# Fitting an antibody to an ArsR family regulator

How do you grip a surface where greasy and polar groups sit side by side? Our site, on an ArsR family transcriptional regulator from Bacillota, mixes leucines and a tryptophan with histidines and acidic side chains. A binder has to cover the nonpolar patches while finding partners for the polar groups it takes away from water.

Here is the target: MSLTRVFRALADETRRQILQLLQEGDLTAGEIAAHFELSWPTISHHLNVLKQAHLVQDYRKGQHIYYSLNTTVFQEVMSWVMALMAERERKKAGEAGRRGKEKQGGEGGCRRKIRARTMLSPGEA

And here is our starting antibody Fv: VH: EVTLKESGPALVKPTQTLTLTCTFSGFPESFSKISAGWIRQPPGKALEWLANILQFGKKHYNPSLKNRLTISKDTSKNQVVLTMTNMDPVDTATYYCARVFDLVFAVWGQGTMVTVSS VL: DIQMTQSPSSLSASVGDRVTITCLASEDIDDKVAWYQQKPGKAPKLLIYAADTLQSGVPSRFSGSGSGTDYTLTISSLQPEDFATYYCQQNYSFPFTFGGGTKVEIK

Modelled complex:
Amino acid sequence: MSLTRVFRALADETRRQILQLLQEGDLTAGEIAAHFELSWPTISHHLNVLKQAHLVQDYRKGQHIYYSLNTTVFQEVMSWVMALMAERERKKAGEAGRRGKEKQGGEGGCRRKIRARTMLSPGEA
Amino acid sequence: EVTLKESGPALVKPTQTLTLTCTFSGFPESFSKISAGWIRQPPGKALEWLANILQFGKKHYNPSLKNRLTISKDTSKNQVVLTMTNMDPVDTATYYCARVFDLVFAVWGQGTMVTVSS
Amino acid sequence: DIQMTQSPSSLSASVGDRVTITCLASEDIDDKVAWYQQKPGKAPKLLIYAADTLQSGVPSRFSGSGSGTDYTLTISSLQPEDFATYYCQQNYSFPFTFGGGTKVEIK
């Protein structure tokens, strides 16, 4: 998984809307194109960018090709974000918390609310 | 195994509003995820696309008839409904509903003939 | 609007003949074409989509080919039950449009 490709794929509003649409269920390329009233080449380009970022995958069902969210990639991106946030929390706690008991390291309450708020992810669907 | 059945009036007077209902049965998924469309065929003439309603509710209309058409789904009755206002004798046709799959009309109803005359 | 010009408008053929029906799109439709069979008094039935993909349950004597603007439906060995009118349809862009139809009559 390439984080650069993931963030580049997510930078485009149409691609984010495609991912939101796929939360409702799997669709063919034509069905996605029809929802956005965009040309087939335009939708094919967006789907290729999403597929190269591993944010979507395709599979056959009967004689048709469907696109779905790649749950594994979303879990990996979320884990990376959580790991980054946990590392920041360890550094803040190590620098302030233990030594701050004498000088009041008392930012903790607000931080807990803040940290909990950031567990939202695109893969919540 | 998916079947579709059109129902509605066989005769409509000019200027009246036509309401056609397509009842779906035998589908393996939630009806709200079914995509459907309407196509008509005047006697002895080619097929003409009227409207689609896709899964999740996106609608498309033939622009030549856009101001006259309304398509909707009634999930409580497993029905797709087409309303066409200001009917005219040129609108005399057989009206078909169809299940839309990958933007093709994969399964068709038997059709219902609608005659528009005084 | 994309116009679909279908030819011939009618043809007569014998059982066992190879039948070819042509559909010409007014612009490149990238294989977004479907073919339907309609028997007298009946609804159309999907035969082929995406230019060359045979719908489930359709006999293998039906095949589709073409690219760009030119598309063809072929019946490799005509059978008595193939007497019907055939329509092409583009699903590349709205409004979806159909060809004028080809009536196939058995001699």

HC and LC mark residues of the antibody's heavy and light chains, and numbering runs sequentially along each chain. Every structure and every effect on binding here comes from computation rather than experiment. We compare each mutant with the parent sequence, meaning the best design so far.

## The heavy chain's second and third loops

We begin in CDR-H2, with K to N at HC position 58. The modelled interaction gets much weaker. The lysine lies against target H35 and E37 and forms a salt bridge with the glutamate. Asparagine is shorter and uncharged, so lost reach or charge may matter, but the mutant has no reliable pose to inspect.

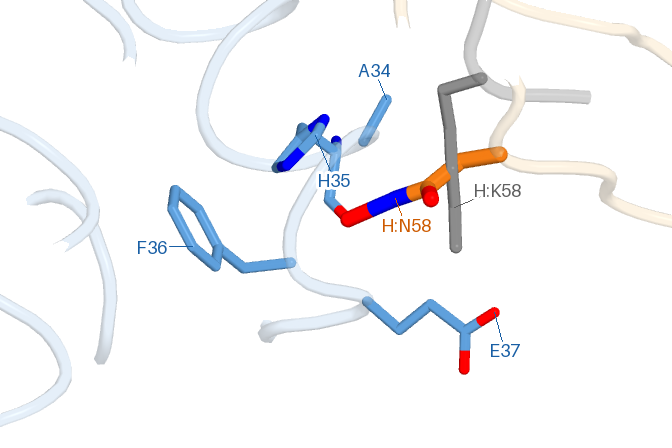
K to N at HC position 58, with the old side chain gray, the new one orange, and target A34, H35, F36 and E37 blue. Throughout, dashed lines are the polar contacts of just the one model drawn; the text follows the consensus of the predictions, so the two can differ.

In CDR-H3, D to H at HC position 102 is predicted to be neutral. The aspartate hydrogen bonds to target T28 and H64, and through its backbone to target E31. With histidine, the antibody sits differently and the ring meets target L27. We are therefore comparing two arrangements, and the parent sequence keeps aspartate.

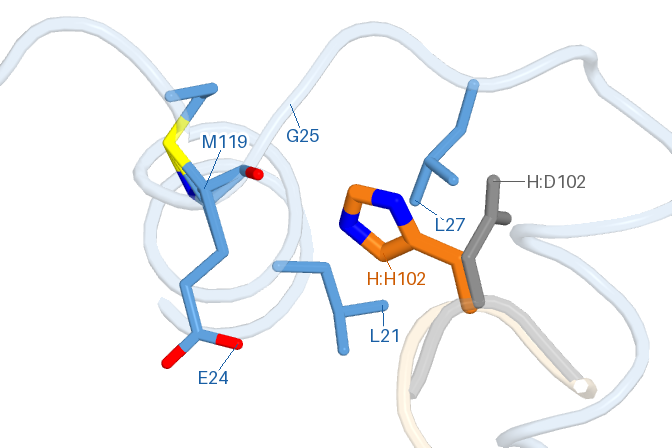
D to H at HC position 102, with the old binder overlaid on the new pose near target L21, E24 and L27.

What about K to Y at HC position 58? This is expected to hurt badly. No dependable pose emerges to show what becomes of the contacts with target H35 and E37. Apparently a large ring cannot stand in for a flexible, charged chain.

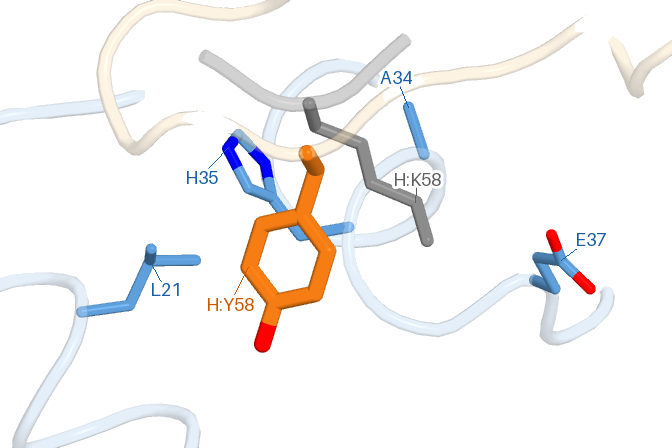
K to Y at HC position 58, beside target A34, H35 and E37.

Nearby, F to D at HC position 56 is computed to be strongly unfavorable. Phenylalanine rests against target L21, E24 and L27. The mutant cannot be placed with confidence, but a carboxylate would plausibly be unwelcome between leucines and another acid.

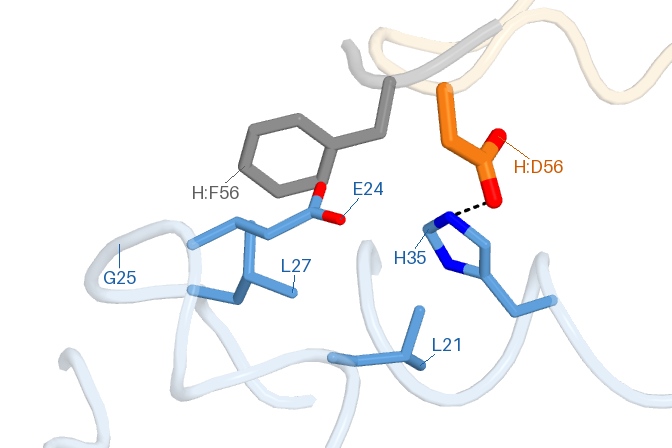
F to D at HC position 56, near target L21, E24 and L27.

With F to Y at HC position 101, the modelled interaction is about unchanged. Phenylalanine touches target H64 and Y66, while tyrosine keeps only the histidine. Elsewhere, hydrogen bonds appear from HC Q55 to target E31 and from LC Y49 to target Q63, as HC F56 leaves target L21. Gains and losses may cancel, and the edit is not kept.

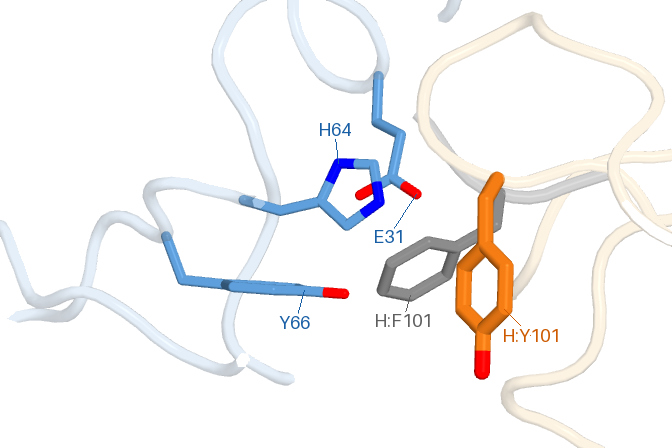
F to Y at HC position 101, with target E31, H64 and Y66.

Now take F to T at HC position 56. It is predicted to be beneficial. Threonine gives up target L21 and E24, keeps target L27, and both touches and hydrogen bonds to target H35. Its methyl and hydroxyl seem to suit this mixed patch. HC L103 also reaches target W40, and LC F94 reaches target L38, although HC K58 loses its salt bridge. This mutant becomes the parent sequence.

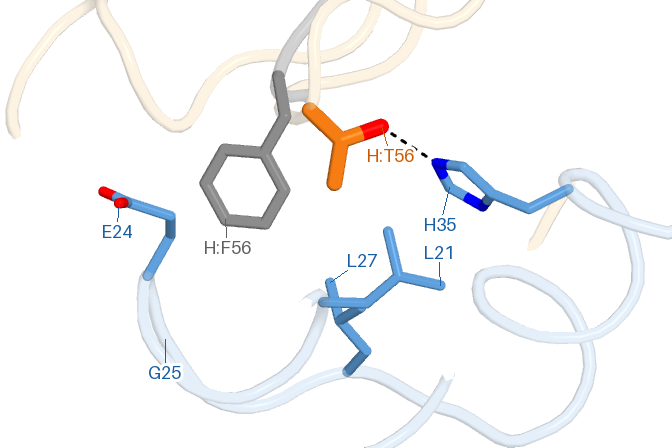
F to T at HC position 56, among target L21, E24, L27 and H35.

## The light chain's tyrosines

Here we pair Y to R at LC position 49 with Y to Q at LC position 92. Together they are expected to hurt greatly. In the parent sequence, framework residue LC Y49 hydrogen bonds to target Q63 and H64, while LC Y92, in CDR-L3, lies against target W40. The mutant has no trustworthy pose, and we cannot divide the blame.

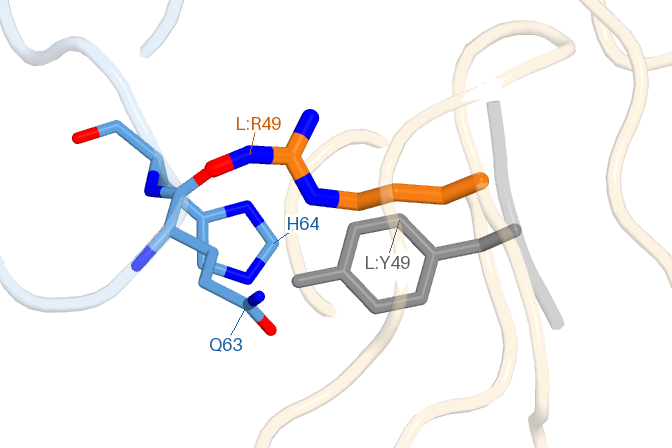
Y to R at LC position 49, near target Q63 and H64.

On its own, Y to M at LC position 92 makes the modelled interaction weaker. Methionine keeps both the packing and the backbone hydrogen bond with target W40, and the HC K58 salt bridge even returns. The contacts don't explain the loss, though a ring may fit tryptophan better.

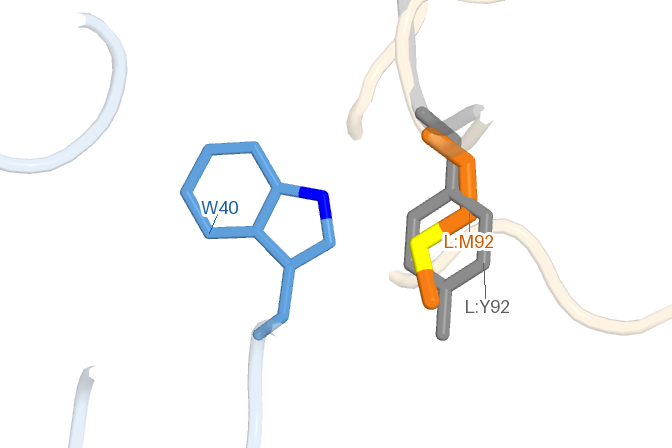
Y to M at LC position 92, beside target W40.

## Around the target's histidines

Back in CDR-H2, T to H at HC position 56 is computed to be unfavorable. Histidine touches and hydrogen bonds to target E24, but gives up threonine's contacts with target L27 and H35. Across the residues tried here, a small, uncharged side chain that engages target H35 seems preferred.

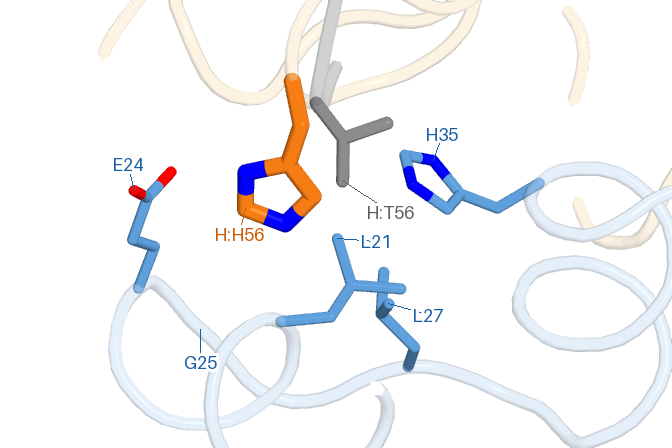
T to H at HC position 56, with target E24, L27 and H35.

In CDR-H3, F to L at HC position 101 is expected to help. Leucine stays against target H64 and lets go of target Y66. HC Q55 gains a hydrogen bond to target E31, and HC D102 gains one to the backbone of target G30. LC Y49 trades its bonds to target Q63 and H64 for one to that glutamine's backbone. Perhaps a smaller nonpolar group lets the loop settle. We carry leucine forward.

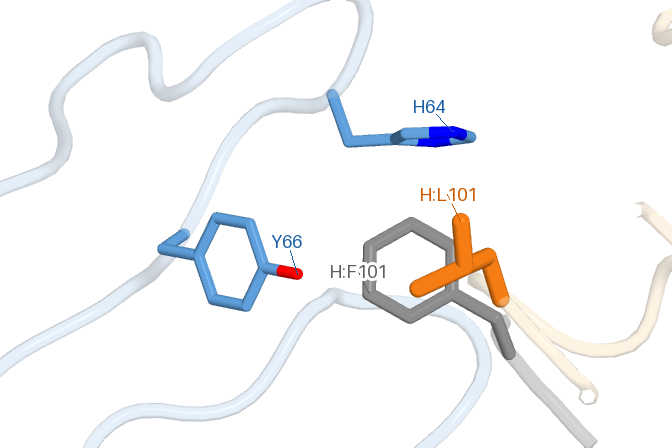
F to L at HC position 101, beside target H64 and Y66.

At the same spot, L to N at HC position 101 is predicted to be deleterious. Asparagine only grazes target H64, and LC F96 loses contact with target L38. Since asparagine resembles leucine in shape, the likely difference is nonpolar surface.

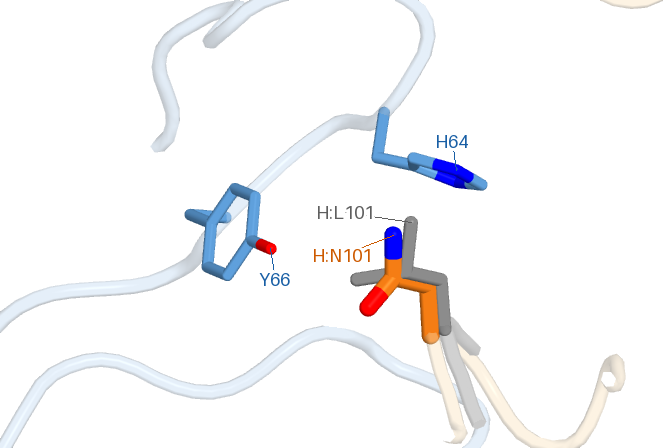
L to N at HC position 101, beside target H64 and Y66.

## The nonpolar patch at target A34, L38 and W40

Moving to CDR-L1, we have K to L at LC position 32. The modelled interaction gets far weaker. Both side chains lie against target W40, but HC L103 now loses that tryptophan, and the hydrogen bonds from HC Q55 to target E31 and HC D102 to target G30 disappear. The cost may thus be indirect.

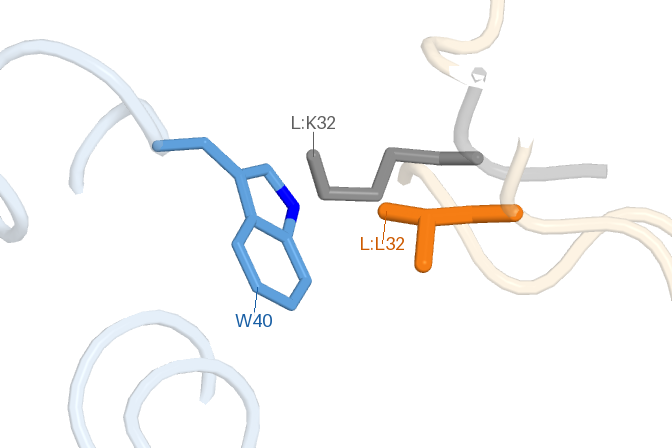
K to L at LC position 32, next to target W40.

Combining K to L at HC position 58 with F to I at LC position 94 is computed to be highly unfavorable. The original residues contact target H35 and L38, respectively, and the mutant finds no convincing pose. That fits the other replacements of HC K58, although either edit could be responsible.

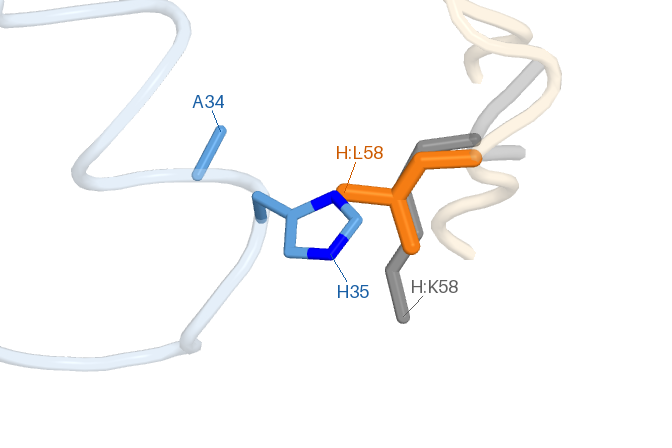
K to L at HC position 58, near target A34 and H35.

Another pair, L to I at HC position 54 and L to F at HC position 103, is predicted to be severely deleterious. HC L54 only brushes the target, whereas HC L103 nestles against target G30, A34 and W40. A ring might crowd that space, but with paired edits and no reliable pose, this is conjecture.

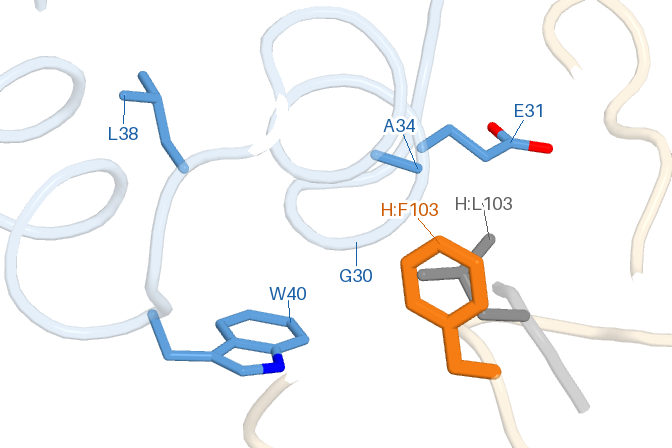
L to F at HC position 103, among target G30, A34, L38 and W40.

In CDR-L3, F to I at LC position 96 is expected to hurt considerably. Phenylalanine reaches target L38, while isoleucine makes no lasting target contact. HC D102 also stops packing against target T28, and HC L103 against target G30, suggesting that the ring supports the neighboring loop.

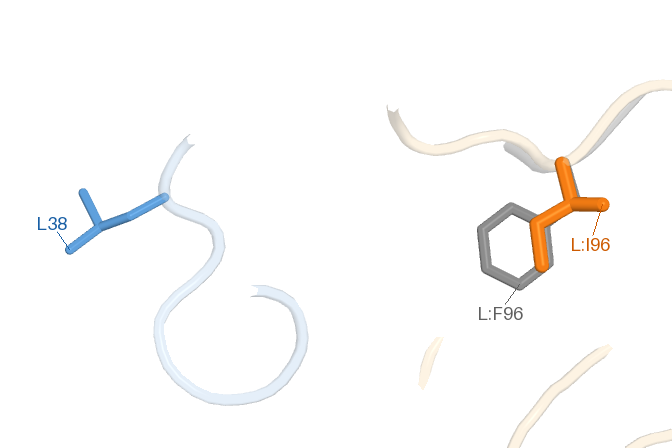
F to I at LC position 96, beside target L38.

## Target W40 and the region around target H64

Consider V to I at HC position 104 together with N to Y at LC position 91. The modelled interaction gets stronger. Isoleucine skims target H64, where valine had no consistent contact, and tyrosine, like asparagine, only brushes target L38 and W40. Meanwhile, HC D102 gains packing against target H64, and LC Y49 a hydrogen bond to target Q63. The larger residues may brace their neighbors, but neither can take the credit alone. Both join the parent sequence.

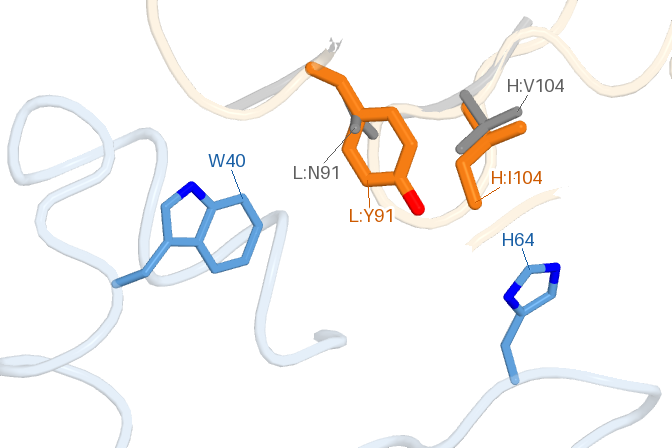
N to Y at LC position 91 and V to I at HC position 104, with target W40 and H64.

Now we pair Y to F at LC position 49 with Y to A at LC position 92. This is computed to be very unfavorable. The pose shifts, and phenylalanine, lacking the hydroxyl, holds neither target Q63 nor H64. Alanine leaves target W40 for a backbone-to-backbone hydrogen bond with target R60, and LC F94 and LC F96 both lose target L38. We cannot separate the two edits' effects.

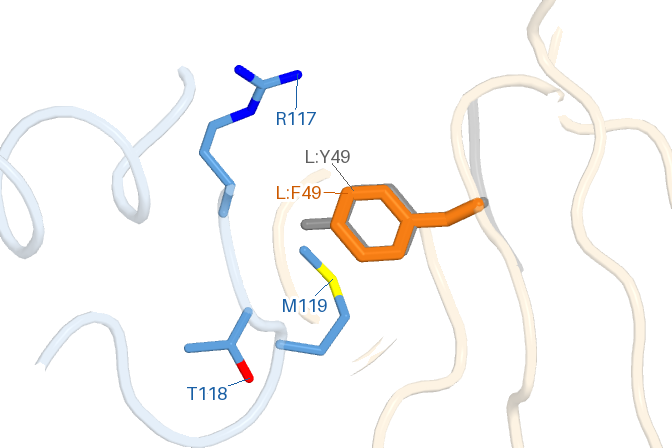
Y to F at LC position 49, with the old binder overlaid on the new pose near target R117, T118 and M119.

## The whole interface

The best design carries F to T at HC position 56, F to L at HC position 101, V to I at HC position 104, and N to Y at LC position 91. Its interface is confidently predicted, and its modelled interaction is much stronger than the starting antibody's.

Here is its sequence: VH: EVTLKESGPALVKPTQTLTLTCTFSGFPESFSKISAGWIRQPPGKALEWLANILQTGKKHYNPSLKNRLTISKDTSKNQVVLTMTNMDPVDTATYYCARVLDLIFAVWGQGTMVTVSS VL: DIQMTQSPSSLSASVGDRVTITCLASEDIDDKVAWYQQKPGKAPKLLIYAADTLQSGVPSRFSGSGSGTDYTLTISSLQPEDFATYYCQQYYSFPFTFGGGTKVEIK

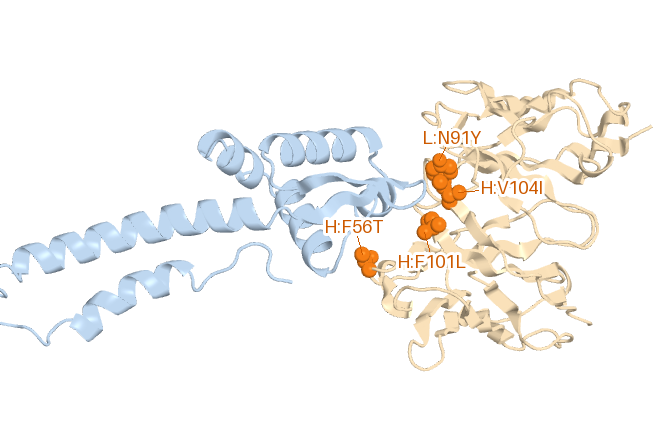
The final complex, with the target pale blue, the binder pale orange, and side chains that differ from the start as orange spheres.

So what does this target want? Beside target L27 and H35, the predictions favor a small hydrogen-bonding threonine at HC position 56 and a lysine at HC position 58, even though the best design lacks its salt bridge. Against target H64, they prefer leucine at HC position 101 to a ring or an amide. HC Q55, HC D102 and LC Y49 supply hydrogen bonds to target E31, T28 and Q63, respectively.

Around target L38 and W40, the predictions favor keeping aromatic rings at LC positions 92 and 96 and lysine at LC position 32. HC L103 and LC F94 also cover this patch, though each is edited only in combination, and HC I104 and LC Y91 are favored as a pair.

The predictions argue against an acid at HC position 56, against replacing either lysine, and against trading the light chain's contact rings for aliphatic side chains. They also reward attention to the whole interface, because an edit can keep its own contact while its neighbors lose theirs.